The starting design is a 65-residue minibinder that rests its strands and two helices against a STAS/SEC14 domain-containing protein from Psychrosphaera.

Target: MKYDIHVKDAVIKLSMFGSFNLDIARAITKKIRVIIESLNNQPFYILVDLSTIEGGTPDGFEQGRQFNIWLDSQNLKAKAIICHSPLFRSISESRVRSSDIQLIKYFNNEADALRWFDELSLGNVN

Starting design: MKIKVKLTIKKPDKNGKEKIVVEADVEIPVEEIYSEKIIELFEELAKKKGIKASPKDIYVGPADN

Predicted starting complex, target first:
């Protein structure tokens, strides 16, 4: 298994394991797009668990970059990334345009990320 | 900014299982992860090692340590 996608309480959780290629990246982005479209413009959060990711192909990374541009037009309230790798953090941070639009924060574990989402939903947006 | 990455070329073996056939550590500008320049670098590495490789077989990951 190379990835898992789980939806609960308006949080889309993507977990990635090992390495990804273009086919895997296309499958992931297609599934997440379908989920987002099914929300009918209701707000949502994304949690990306990259804690066990080993790498990817350049065209797989490009697929993710293009998906992130599409995501800029969606009702995404915040994105949390669980990441231990300086490489994958640098990749995420190098997407300056998406960072200017999306509220993104990095965490060492899932519990801290979910706590942040709870803080955002309880009133900091108002 | 340049970061150290591990470039690997993976190809299926006779049983269809992915096998690493080339590895190298390189420093690259972080913005080149998405670019055709990284594909050209990978293809040059494969050629230097005598390996025929598709861009689909080329992986970028964290360098060891």

The binder's third strand runs along a target loop, where V60 makes a backbone hydrogen bond with G56 and meets P58, while Y59 covers the target's S19, G56 and T57. From the first helix, V30, I33 and Y34 reach a helical target surface formed by F61, E62, R65, S90, I91 and S94. The second helix sets I38 and I39 against the target's P58. Binder residues I3, V5 and P62 gather around the target's L87, and K10 hydrogen bonds to its S19. All structures and binding effects here are computed, and none has been tested by experiment.

Step 1 combines V30L in the first helix with Y59F in the third strand, and the binder is expected to bind about as tightly as before. The longer leucine keeps the target's S90 and S94 and also reaches I91. Phenylalanine covers the same loop residues as tyrosine, which suggests that the hydroxyl adds little. The starting design remains the baseline, the best design so far, on which the next step builds.

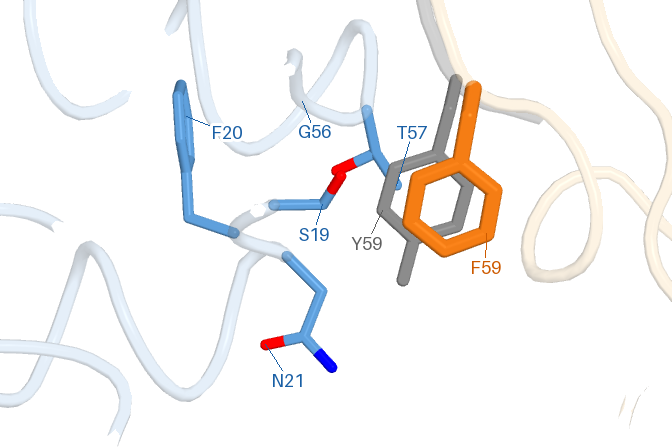
Y59F beside target residues S19, F20, N21, G56 and T57, with the old side chain gray, the new one orange and the target's residues blue. The close-ups each come from a single predicted structure, whose polar contacts are dashed; the text follows the consensus of the predictions, so the two can differ.

When you put I3V into the first strand in step 2, predicted affinity rises. Valine is one carbon smaller but still lies against the target's L87, and elsewhere the binder's Y34 gains a hydrogen bond to the target's R95. The smaller side chain may let the binder settle a little differently. I3V joins the baseline.

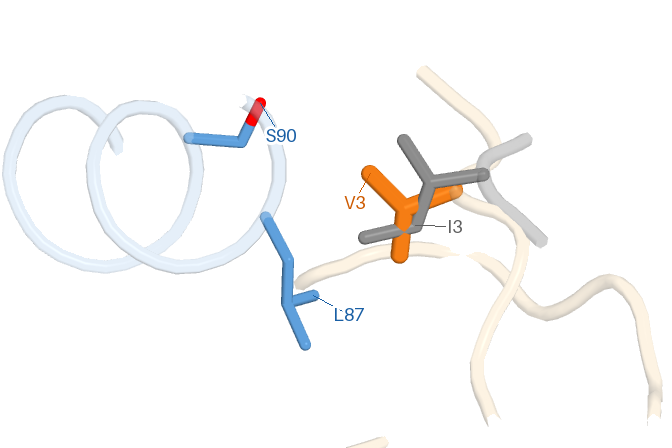
I3V with target residues L87 and S90.

Step 3 pairs M1N with G61V, which, per the model, probably enhances recognition of the target. The binder's first residue gives up a faint contact with the target's S90. In the third strand, valine only grazes the target's E54, G55 and L87, as glycine did. The hydrogen bonds from binder residues K10 and Y34 disappear, so the contacts do not explain the gain. Both mutations are kept.

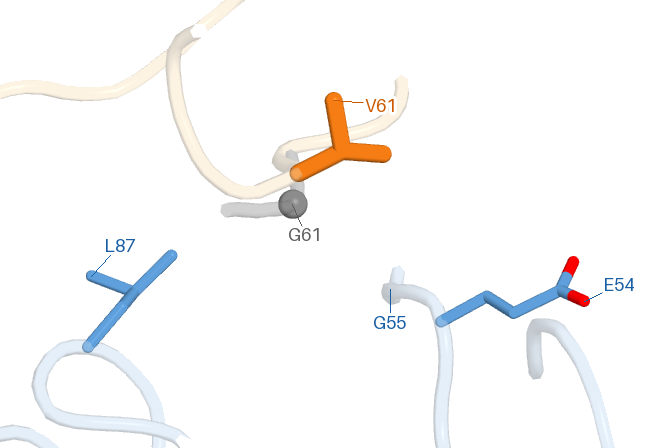
G61V with target residues E54, G55 and L87.

In step 4, I58M in the third strand appears highly beneficial to modeled binding. Like isoleucine, methionine only brushes the target's G56, T57 and P58. Its flexible, unbranched chain might pack better within the binder and so support this strand, but the interface offers no direct explanation. I58M carries forward.

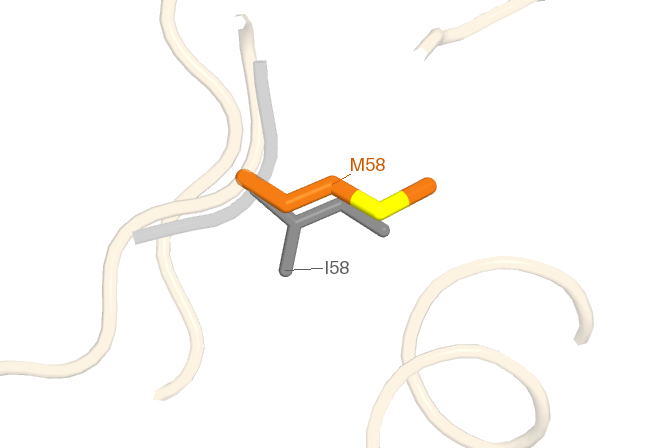
I58M, with no target residue near enough to be drawn.

With V30A, I33V and V61M in step 5, the binder is expected to bind less tightly. In the baseline, V30 now touches the target's S90, I91 and S94, and alanine retains only S90. Valine at 33 still meets the target's F61 and I91, and position 61 stays against its E54. Lost packing at 30 is a plausible cause, though it is not isolated. The baseline stands.

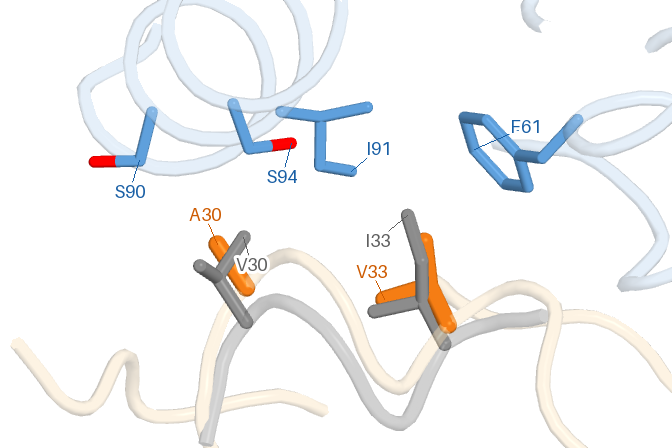
I33V and V30A with target residues F61, S90, I91 and S94.

When you introduce V30K alone in step 6, predicted affinity falls sharply. Lysine stays beside the target's S90 and S94 but loses I91. Alanine also loses that contact, whereas the tolerated leucine makes it, so position 30 seems to need a nonpolar side chain large enough to reach the target's isoleucine. V30K is dropped.

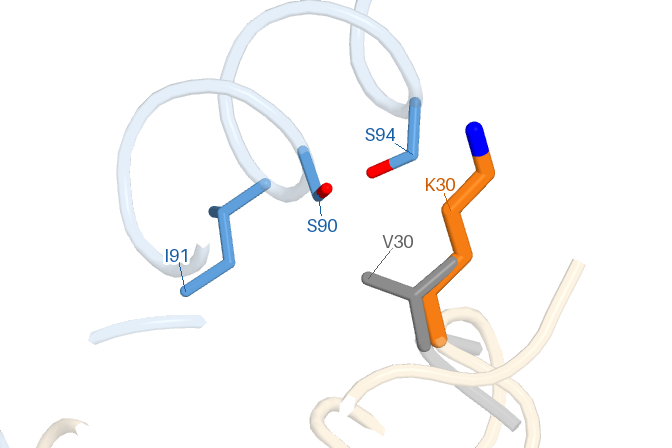
V30K with target residues S90, I91 and S94.

Step 7 brings I38R, I39V and K56L, which the model suggests severely impair recognition. In the baseline, the two second-helix isoleucines cover the target's P58, and K56 in a binder loop skims its T57. The variant cannot be placed reliably, so its contacts are unknown. A charge and a shorter side chain may make a poor cover for the nonpolar proline ring. None of the three is kept.

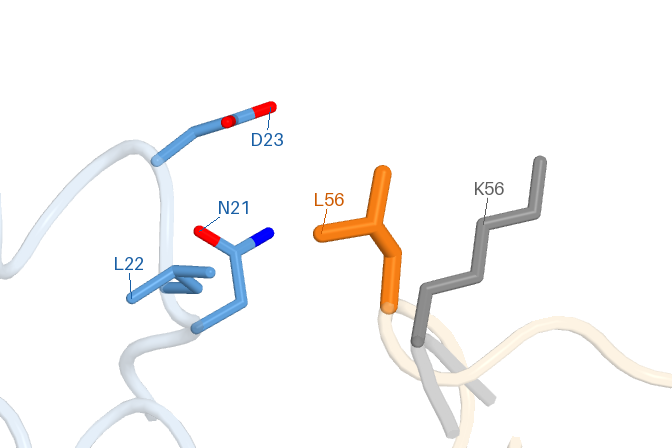
K56L with target residues N21, L22 and D23.

In step 8, N1D, I33M and P55D together appear strongly detrimental to predicted binding. Methionine at 33 keeps the target's F61 but loses I91, so it no longer bridges the two target helices. Aspartate at loop position 55 sits near the target's D59, where like charges could repel, and aspartate at 1 lightly touches its R97. The blame cannot be divided here, and the baseline is unchanged.

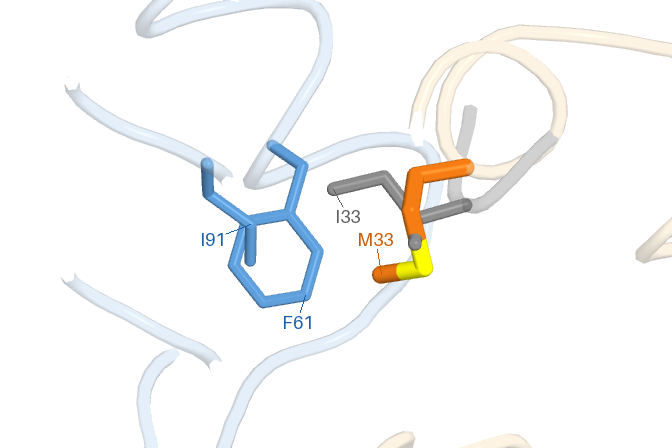
I33M with target residues F61 and I91.

With Y59F and V60I in step 9, the binder is expected to hold the target about as tightly. The ring at 59 keeps its partners. Isoleucine at 60 preserves the hydrogen bond to the target's G56, which uses only backbone atoms, and extends from P58 to F61. That extra reach brings no clear benefit here, and the pair is not adopted.

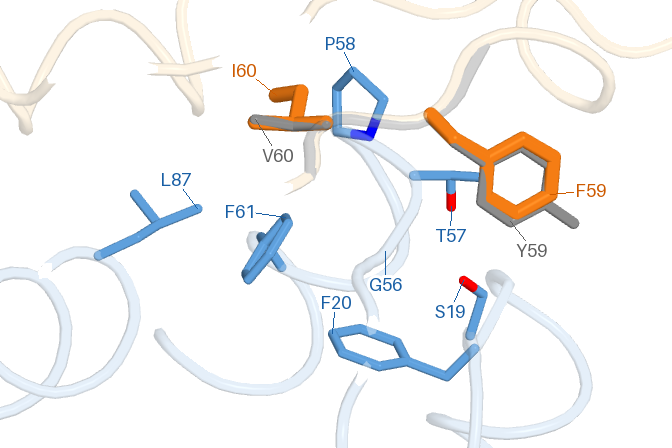
Y59F and V60I with target residues S19, F20, G56, T57, P58, F61 and L87.

When you put I33P, Y34R, I38R and P62I into the binder in step 10, computed affinity drops steeply. The original residues cover the target's P58, F61, E62, R65, L87, F88 and I91, and the variant has no dependable binding mode. Proline may distort the first helix, and arginine at 34 could repel the target's R65, but neither effect is separated from the rest. All four are discarded.

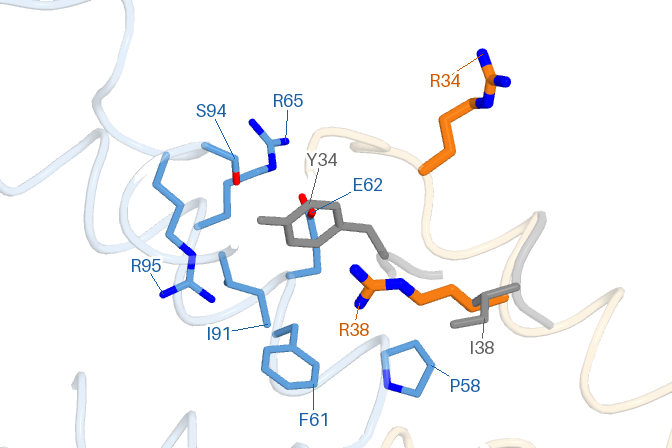
Y34R and I38R, with the variant laid onto the earlier design's pose, beside target residues P58, F61, E62, R65, I91, S94 and R95.

Step 11 makes E31D and P55K, which, per the model, probably leave recognition intact. Aspartate in the first helix picks up a glancing contact with the target's S94. Lysine at 55 might have paired with the target's D59, but it only brushes T57. Both positions seem peripheral, and the baseline stays as it is.

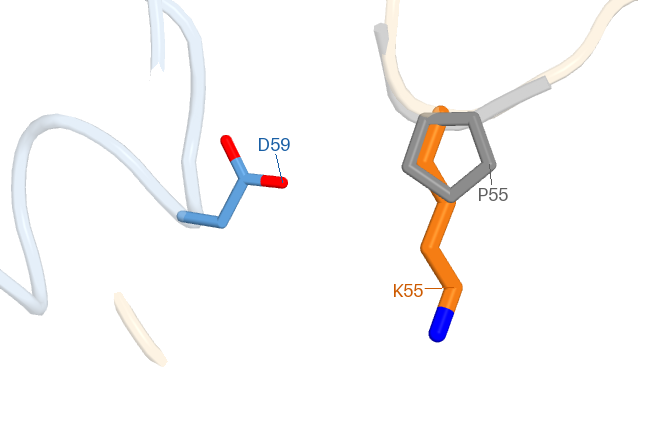
P55K with target residue D59.

In step 12, the strand mutations V5L, I20T, D25N and Y59F appear beneficial to modeled binding. Leucine at 5 remains on the target's L87, phenylalanine keeps the loop contacts, and positions 20 and 25 have no lasting target contact before or after. The binder's V60 gains the target's F61, while V30 loses its S94. Y59F has twice been part of a neutral pair, which hints that the gain arises elsewhere, but no single mutation can be credited. All four enter the baseline.

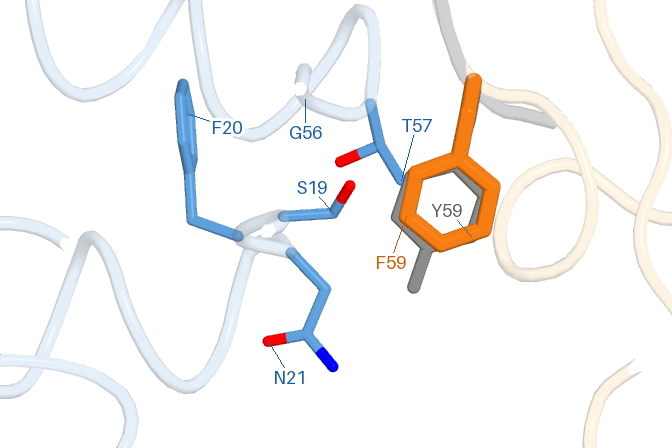
Y59F with target residues S19, F20, N21, G56 and T57.

With P55D alone in step 13, the binder is expected to bind about as tightly. Proline lightly touches the target's T57 and D59, and aspartate retains only T57. This shifts suspicion for step 8 toward I33M, although the baseline differs and the close approach of like charges does not recur. P55D is not retained.

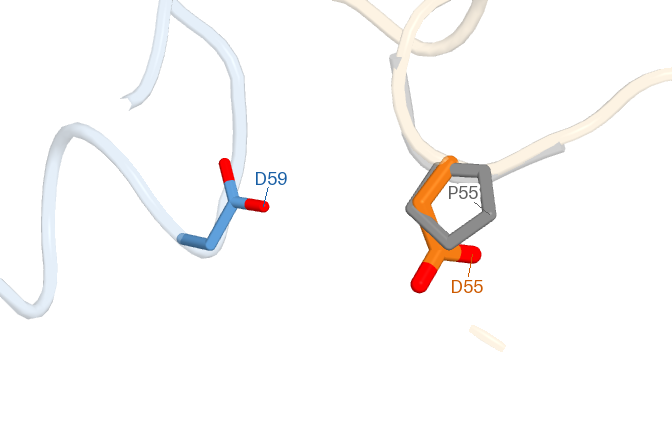
P55D with target residue D59.

When you make L5V and I33R in step 14, predicted affinity falls a long way. Valine at 5 still meets the target's L87, but arginine at 33 abandons F61 and I91 and finds no stable partner. Its helix neighbors change too: V30 loses the target's I91, and Y34 trades E62 and R65 for I91. Since earlier baselines carry valine at 5, a charge facing this hydrophobic patch is the likelier cause. Neither mutation is kept.

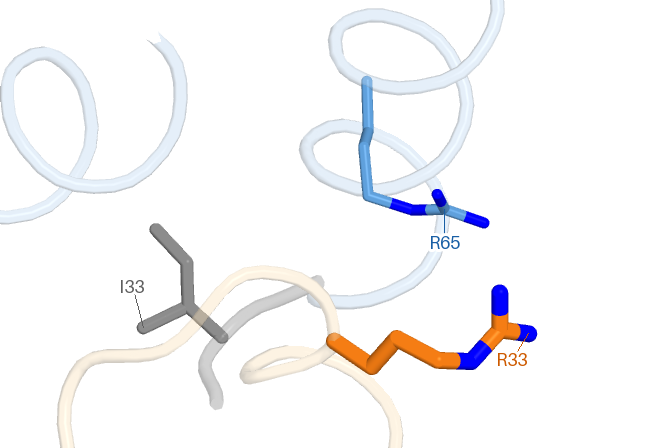
I33R with target residue R65, the old binder laid onto the new pose.

Step 15 is F59D, which the model suggests greatly impairs recognition. Phenylalanine lies across the target's S19, G56 and T57, and with aspartate the binder has no trustworthy placement. Glycine leaves the target backbone open to a flat ring, which may be why tyrosine and phenylalanine both serve while a short, charged side chain does not. The baseline keeps F59.

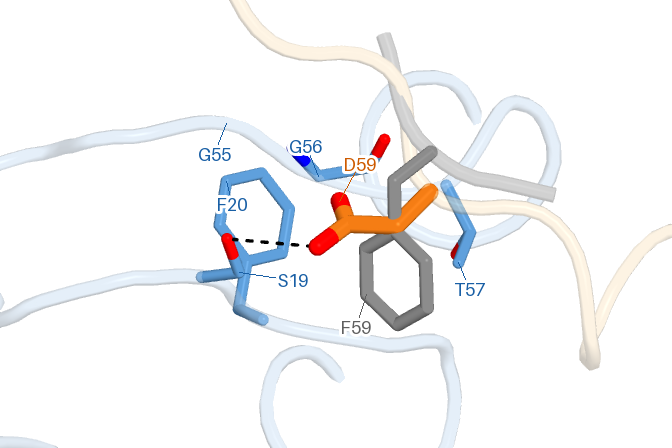
F59D with target residues S19, F20, G55, G56 and T57.

In step 16, T8A, V22A and V60I appear favorable for computed binding. Neither strand position 8 nor 22 engages the target before or after. Isoleucine at 60 keeps the backbone bond to the target's G56 and the packing against P58 and F61. The contacts leave the gain unexplained, and V60I was part of a neutral pair in step 9. All three are carried forward.

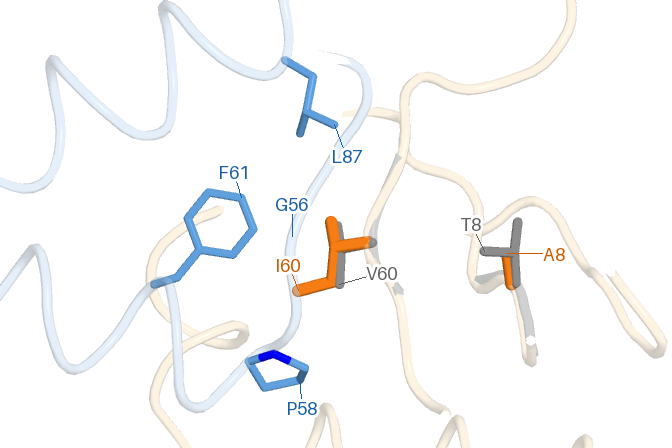
V60I and T8A with target residues G56, P58, F61 and L87.

With V30Q, Y34H, I60H and V61Q in step 17, the binder is expected to bind far less tightly. In the baseline, V30 and I60 cover nonpolar target residues, Y34 again hydrogen bonds to the target's R95, and V61 makes only light contact. No convincing arrangement emerges for the variant, plausibly because more polar side chains undermine the helix and strand contacts at once. The baseline is retained.

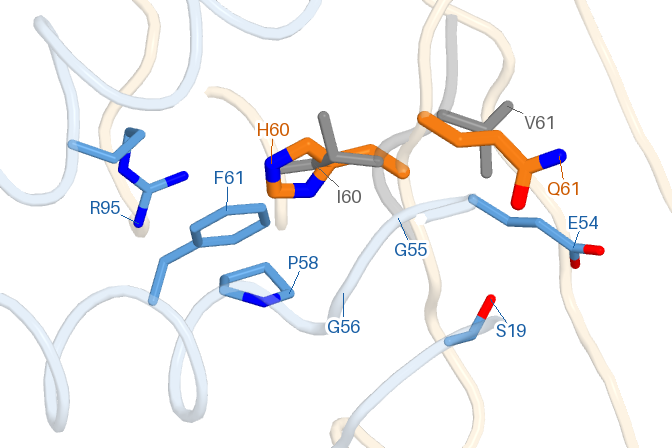
I60H and V61Q with target residues S19, E54, G55, G56, P58, F61 and R95.

The best design is the one from step 16, predicted to bind far better than the start. It carries M1N, I3V, V5L, T8A, I20T, V22A, D25N, I58M, Y59F, V60I and G61V, and its interface is modeled with confidence.

Final design: NKVKLKLAIKKPDKNGKEKTVAEANVEIPVEEIYSEKIIELFEELAKKKGIKASPKDMFIVPADN

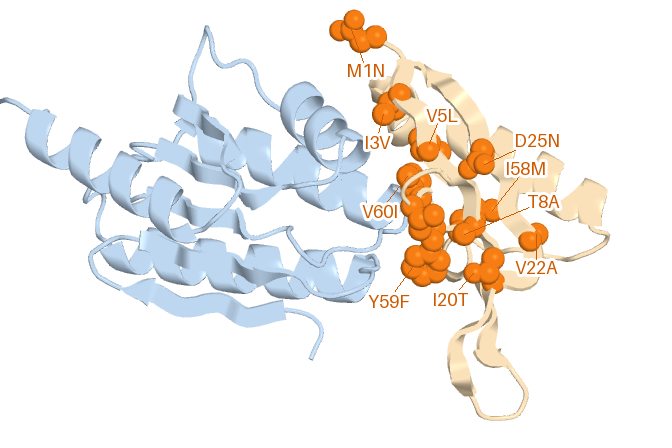
The final complex, with the target pale blue, the binder pale orange and side chains that differ from the start as orange spheres.

For this target, the predictions favor a strand hydrogen bonded to the backbone of its G56, with an aromatic ring at binder position 59 and valine or isoleucine at 60. Methionine is strongly preferred to isoleucine at binder position 58, despite making little contact. On the first helix, they favor valine or leucine at 30 to reach the target's I91, and isoleucine at 33 to span its F61 and I91. Valine at 3 and leucine at 5 suit the target's L87.

Every baseline also keeps Y34 against the target's F61, E62 and R65, I38 and I39 over its P58, and P62 against its L87 and F88, though these binder residues are only ever changed in groups. Position 55 at the rim can accept either charge. The predictions argue against charge at binder positions 30, 33 and 59 and, less certainly, against arginine at 34 or 38, proline in the first helix, or several polar replacements across the hydrophobic face.